# Side-chain preferences at an antibody interface with an Enterobacterales protein

A helical phenylalanine stands at the center of the site considered here, where the heavy-chain loops of an antibody Fv converge on its ring. It belongs to the target, a conserved domain protein from Enterobacterales, which also presents a lysine-rich strand nearby. All structures and effects described below come from structure prediction, and none rests on a binding measurement.

Target sequence: MKLIYCKFFKKKMPQLESQPFPGKLGKRIFYEISKEAWNFWIVQQTILINEKNIDVSSKENREFLMKKMEDFFFLK

Starting Fv: VH: EVQLVQSGAEVKKPGSSVKVSCKASGYLFTAAVMHWVRQAPGQGLEWIGEIILKSGFTNYNQKFKDRATLTVDKSTSTAYMELSSLRSEDTAVYYCARLYVTFDNHQGLDIWGQGTLVTVSS VL: DIQMTQSPSSVSASVGDRVTITCKASQGIDKQVAWYQQKPGKSPKLLIYAGGKLQSGVPSRFSDSGSGTDFTLTISSLQPEDFATYFCQQVVGNSWTFGGGTKVEIK

The two are predicted to dock like this:
């Protein structure tokens, strides 16, 4: 189990098993966001989708969720 | 209504262990981290540790790492704190308190249990 | 671990007074301080989240300020229900350590 400094929790925590999606943001999350923080985002994403009735088949909605994810992890 | 309800007061002998329960209701249990904090009589607040309720990942104050054990039973929405090798200075009120991880990412222990008095005396 | 040095340990004040409580972190923690109120025999109550957001139901006379290592809680006009003990807590690092507390007493 590899530990990284998680920018979300601000402590050393287990890293994700692999980069969660391609690109710069996916790479940043792999190196800077712990497995536990990722799991909390998944919980929050589900709540957001259900509360706002988000249709994830829509490209615009997927882009909205991607921005919300970036804000969740990195915007303070 | 969001609540944390703790087990009742305990009187323990030195060298024994105590296990305090904290039952949650009124919110998504796995969206939270449970923290444990104690307060000796007339003293301030002392952080013991935390447990991520979804995964069971724990993190302890170094002072307690060899004697404290935090666990969770997701099926009953209950967190537990066990403290072993009790001494008189462990006499305190023990609190559970939740960190609810929301989209806004505001950090604070927003709901506290009522506290559990643990008295260690011979 | 990050230590939080809270001062004063107590303050005597009258209703209507402005009360300021300070916490100093042993290293920079940038806005990552939460504040709690505790009345005798009761559990602590969150007043202000790290970053400065007031908890729901907390009156606007409570505010915080500071960044880096120096933080303050201000009660702009003390009310009878504000006589209590106050704690800061840093929410950075592996341990979420508390300050030693400040008891606000009736003069």

Numbering runs sequentially along each chain and follows no antibody scheme. Binder residues carry the label VH or VL, while unlabeled residues, such as the central F40, belong to the target. Each mutant is compared with the baseline, the best design up to that point.

## The lysine strand and the helical face

VL N94E alters a CDR-L3 asparagine that grazes K11 and K12. The mutation is predicted to be neutral and is not kept. The glutamate stays just as marginal to both lysines, which suggests that an opposite charge adds little without close pairing.

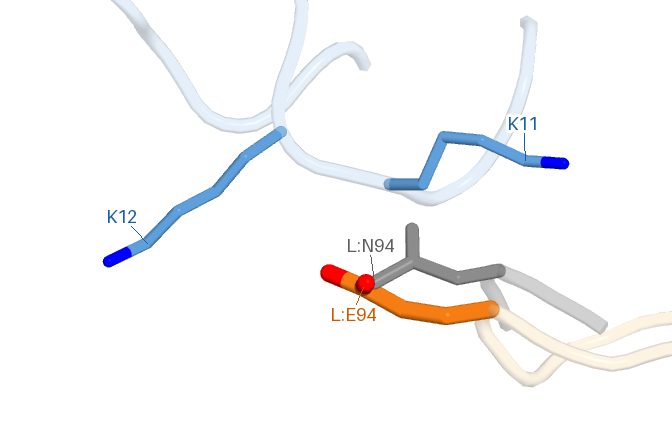
VL N94E is shown with target K11 and K12, with the old side chain in gray, the new one in orange and target residues in blue. The close-ups each come from a single predicted structure, whose polar contacts are dashed; the text follows the consensus of the predictions, so the two can differ.

In CDR-H1, VH T30Y replaces a threonine at the edge of F40. This mutant is expected to be a weaker binder, and the threonine stays. No reliable pose emerges, so crowding by the large ring is only a possible explanation.

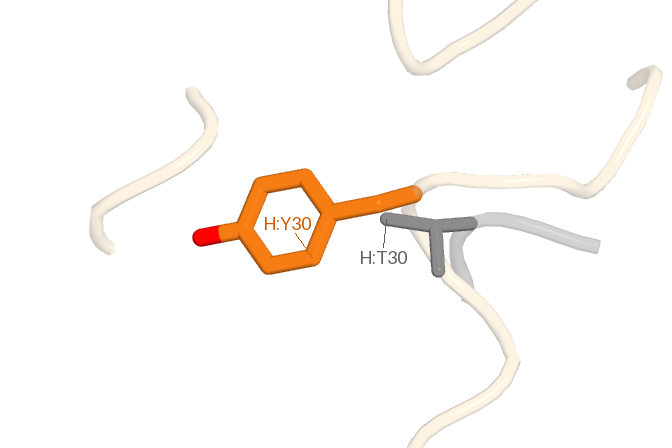
The site of VH T30Y is shown in close-up.

VH V101M changes a CDR-H3 valine that nestles among F8, F40 and F72 while its backbone hydrogen-bonds to Q44. The mutation is computed to be strongly unfavorable and is dropped. The mutant complex cannot be modelled with confidence, but a plausible inference is that this aromatic hollow fits a short, branched side chain better than a long, flexible one.

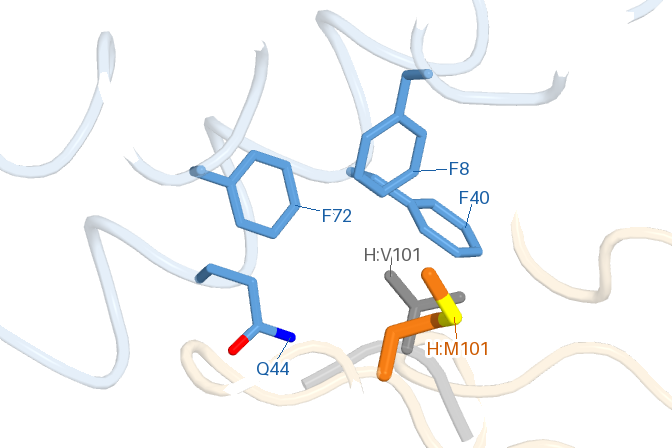
VH V101M is shown among target F8, F40, Q44 and F72.

VL N94D returns to the asparagine bordering K11 and K12, adding a charge with almost no change in shape. The predicted effect is negligible, leaving the baseline unchanged. The aspartate holds no persistent contact with the target, so neither acid seems able to exploit the nearby lysines from here.

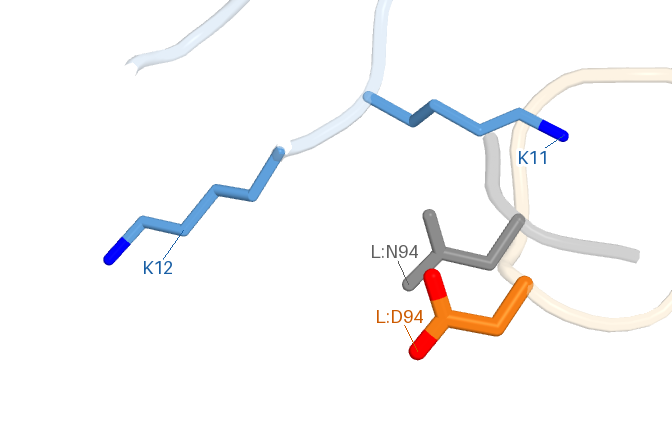
VL N94D appears with target K11 and K12.

In CDR-H2, VH S55F exchanges a serine that hydrogen-bonds to E36 for an aromatic residue. The mutant is predicted to bind far worse and is set aside. Its placement is uncertain, although phenylalanine lacks the hydroxyl that can pair with a carboxylate and may also be too large.

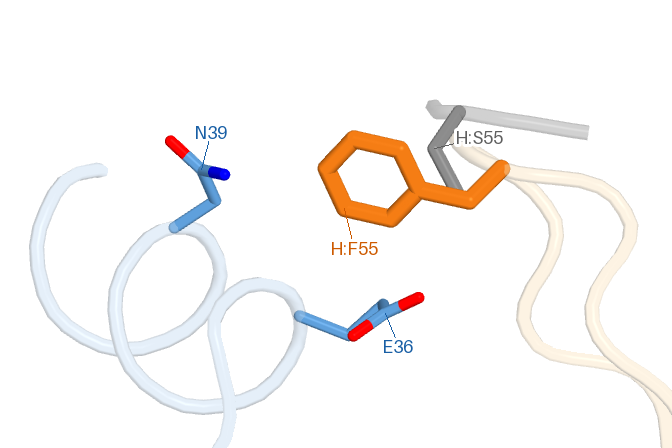
VH S55F is drawn with target E36 and N39.

VL V92Q puts a polar amide in place of a CDR-L3 valine that brushes K10. It is predicted to be neutral and is not adopted. The glutamine likewise only skims K10, while VL Q32 loses its packing against that lysine, apparently at little cost.

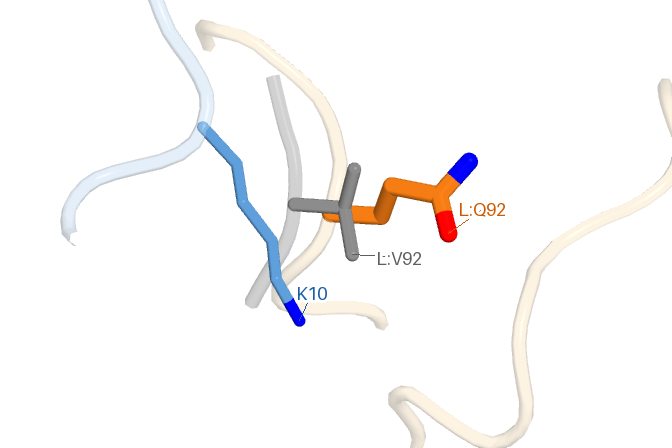
VL V92Q is shown with target K10.

VH S55K places a positive charge where the serine hydrogen-bonds to the acidic E36. The predicted effect is strongly negative, and serine is retained. There is no dependable structure to inspect. Together with the phenylalanine result, this suggests that the position needs a small hydrogen-bond donor, and that complementary charge cannot make up for a poor fit.

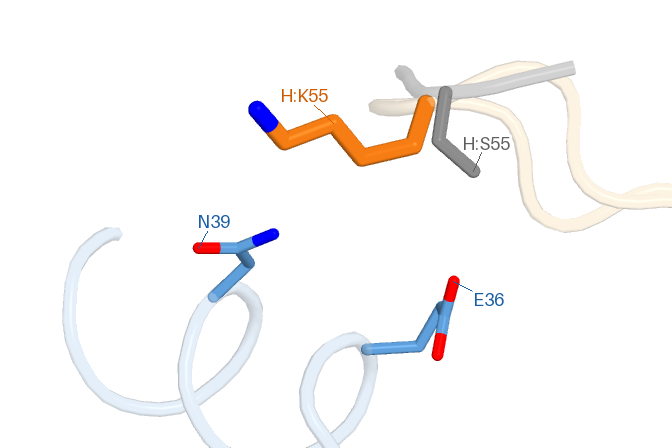
VH S55K appears with target E36 and N39.

## Heavy-chain contacts on and around the helices

VH T30I replaces the threonine bordering F40 with a nonpolar residue that is also β-branched. The mutant is expected to be a stronger binder and becomes the baseline. The isoleucine makes light contact with V43 as well as F40. It may extend the hydrophobic contact along the helix without the bulk of tyrosine, though such faint contacts explain the gain only in part.

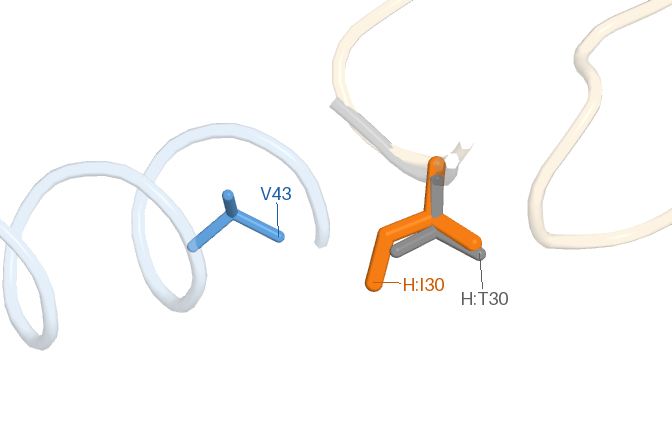
VH T30I is shown with target V43.

VH I52T makes the reverse exchange in CDR-H2, at an isoleucine lying against E36 and F40. It is predicted to be highly deleterious and is not carried forward. The binding geometry is unresolved, but the smaller, more polar threonine probably covers the F40 ring less well.

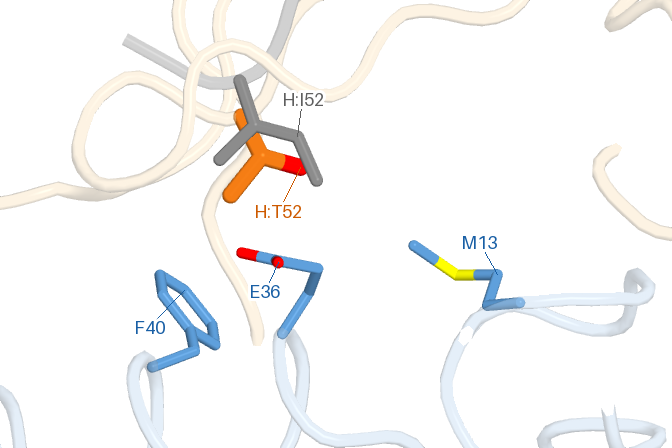
VH I52T is drawn with target M13, E36 and F40.

In CDR-H3, VH F103N removes a ring that rests against W41, K68 and F72. This mutant is predicted to bind much worse, so the baseline stands. No trustworthy pose is obtained. A small amide is presumably a poor partner for this largely nonpolar surface, since burying it costs hydrogen bonds to water.

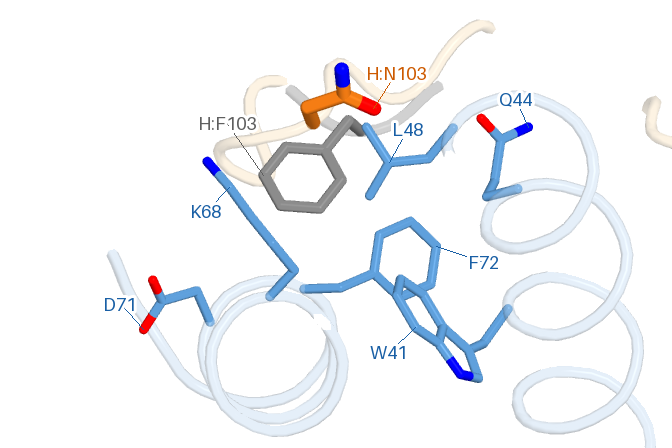
VH F103N is shown among target W41, Q44, L48, K68, D71 and F72.

VH L28Y enlarges a CDR-H1 leucine that leans on I47. The mutation is computed to be neither favorable nor unfavorable, and leucine remains. Tyrosine meets the same residue, suggesting that either an aliphatic or an aromatic surface can serve here.

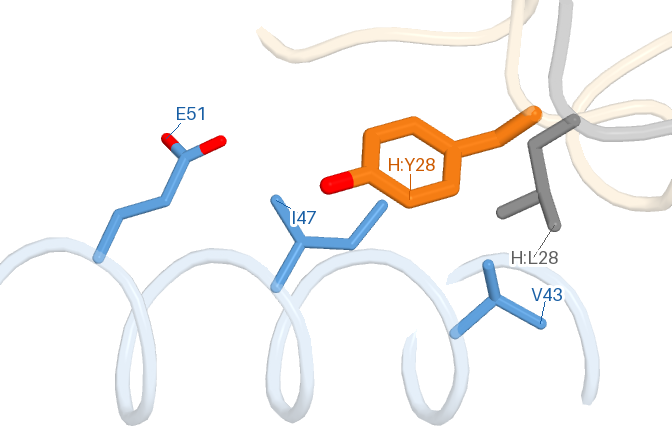
VH L28Y appears with target V43, I47 and E51.

Further along that loop, VH V33F substitutes a ring for a valine in contact with F40. The mutant is predicted to bind about as well as the baseline and is not kept. The phenylalanine reaches F9 in addition to F40. Elsewhere, VH F103 meets D71, VH N105 hydrogen-bonds to the F8 backbone, and VL N94 settles against K11. The contacts do not explain why these additions bring no net gain.

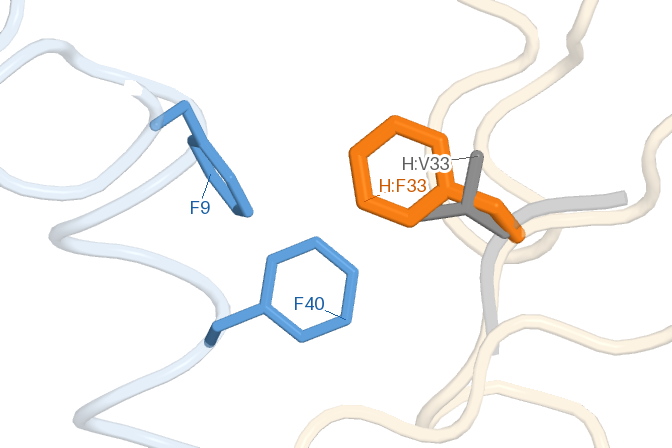
VH V33F is drawn with target F9 and F40.

VH N59E introduces an acid at a CDR-H2 asparagine that just reaches K11. The predicted effect is neutral, and the baseline is unchanged. The glutamate also stays on the fringe of K11, perhaps because that lysine already forms a salt bridge with VH E50.

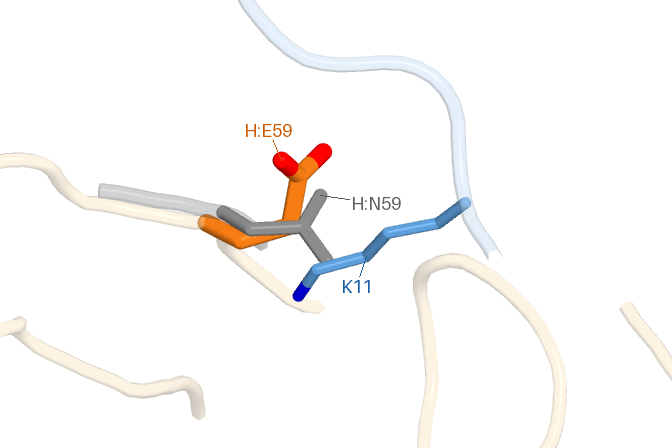
VH N59E is shown with target K11.

## CDR-H3 and the aromatic surface

VH F103W enlarges the ring that lies against W41, K68 and F72. The mutation is computed to be unfavorable and is discarded. Tryptophan keeps W41 and K68 and reaches L48, but loses F72. The broader indole may be unable to seat itself well in the available space.

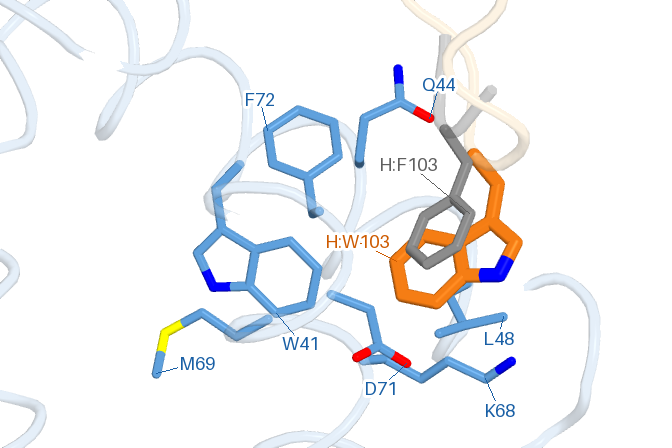
VH F103W appears among target W41, Q44, L48, K68, M69, D71 and F72.

VH F103L trades the same ring, with its contacts to W41, K68 and F72, for a smaller aliphatic group. It is predicted to be beneficial and joins VH T30I in the baseline. Leucine retains W41 and exchanges K68 and F72 for Q44 and L48. Read alongside asparagine and tryptophan, it implies a preference for a hydrophobic side chain of moderate size, with no need for aromaticity.

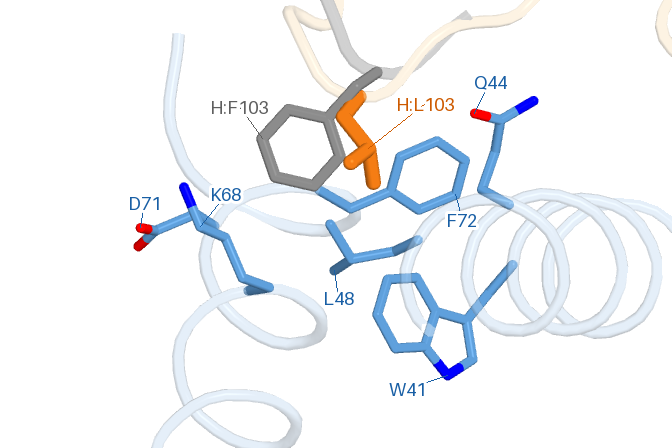
VH F103L is drawn with target W41, Q44, L48, K68, D71 and F72.

VH N105F replaces an asparagine that, in the current baseline, sits against F8 and hydrogen-bonds to the backbone of F72. The mutant is expected to be a much stronger binder, and the mutation is carried forward. The new ring gives up the hydrogen bond and lies against both F8 and F9. Meanwhile, VL G93 gains a backbone-to-backbone hydrogen bond with K10, and VL N94 closes on K11. Burial of aromatic surface probably outweighs the lost polar contact, and closer seating of CDR-L3 along the strand may contribute.

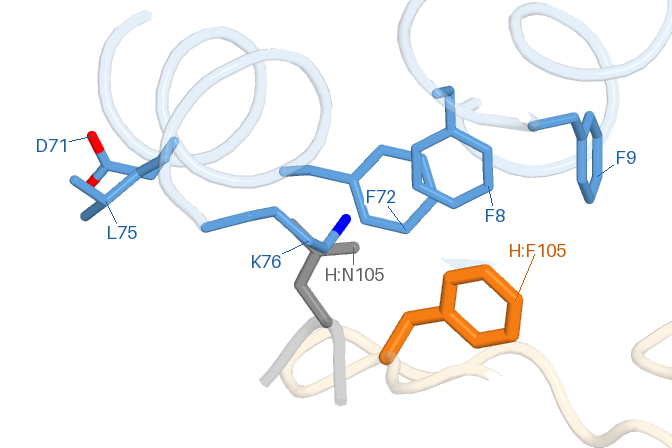
VH N105F is shown with target F8, F9, D71, F72, L75 and K76.

## The assembled interface

The best design overall combines VH T30I, VH F103L and VH N105F with an unchanged VL. It is predicted to bind far better than the starting Fv, and its interface is modelled with confidence.

Its sequence is: VH: EVQLVQSGAEVKKPGSSVKVSCKASGYLFIAAVMHWVRQAPGQGLEWIGEIILKSGFTNYNQKFKDRATLTVDKSTSTAYMELSSLRSEDTAVYYCARLYVTLDFHQGLDIWGQGTLVTVSS VL: DIQMTQSPSSVSASVGDRVTITCKASQGIDKQVAWYQQKPGKSPKLLIYAGGKLQSGVPSRFSDSGSGTDFTLTISSLQPEDFATYFCQQVVGNSWTFGGGTKVEIK

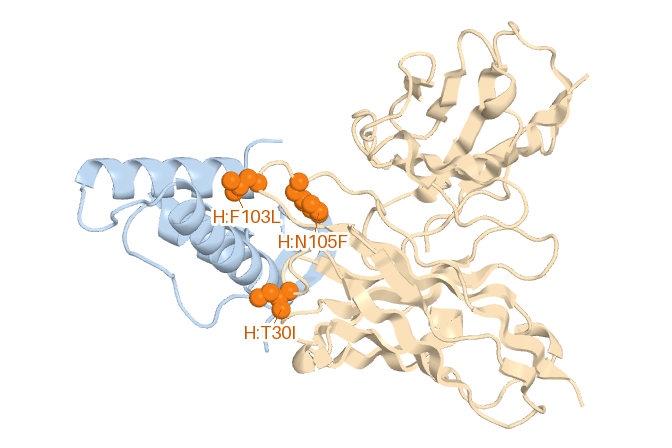
The whole final complex is shown with the target in pale blue, the binder in pale orange and the side chains of VH T30I, VH F103L and VH N105F as orange spheres.

The predictions favor a hydrophobic CDR-H3 whose side chains are matched in size to the target surface: valine at VH 101 among F8, F40 and F72, leucine at VH 103 against W41, Q44 and L48, and phenylalanine at VH 105 beside F8 and F9. Along the helix they favor isoleucine at VH 52 and VH 30, whereas VH 28 and VH 33 accept either the aliphatic or the aromatic residue examined.

Among the polar contacts, they favor a small hydrogen-bond donor, serine, at VH 55 opposite E36. The salt bridge from VH E50 to K11 and the packing of VH F57 against M13, P14 and E36 are present in both the starting and the best design, although no mutant tests them. VL Q32, VL G93 and VL N94 complete the interface along K10 and K11.

Extra acids near the lysine strand bring no predicted benefit. The changes to avoid are long or bulky residues at VH 55, methionine at VH 101, large rings such as tyrosine at VH 30 or tryptophan at VH 103, and small polar replacements for the hydrophobic side chains at VH 52 and VH 103.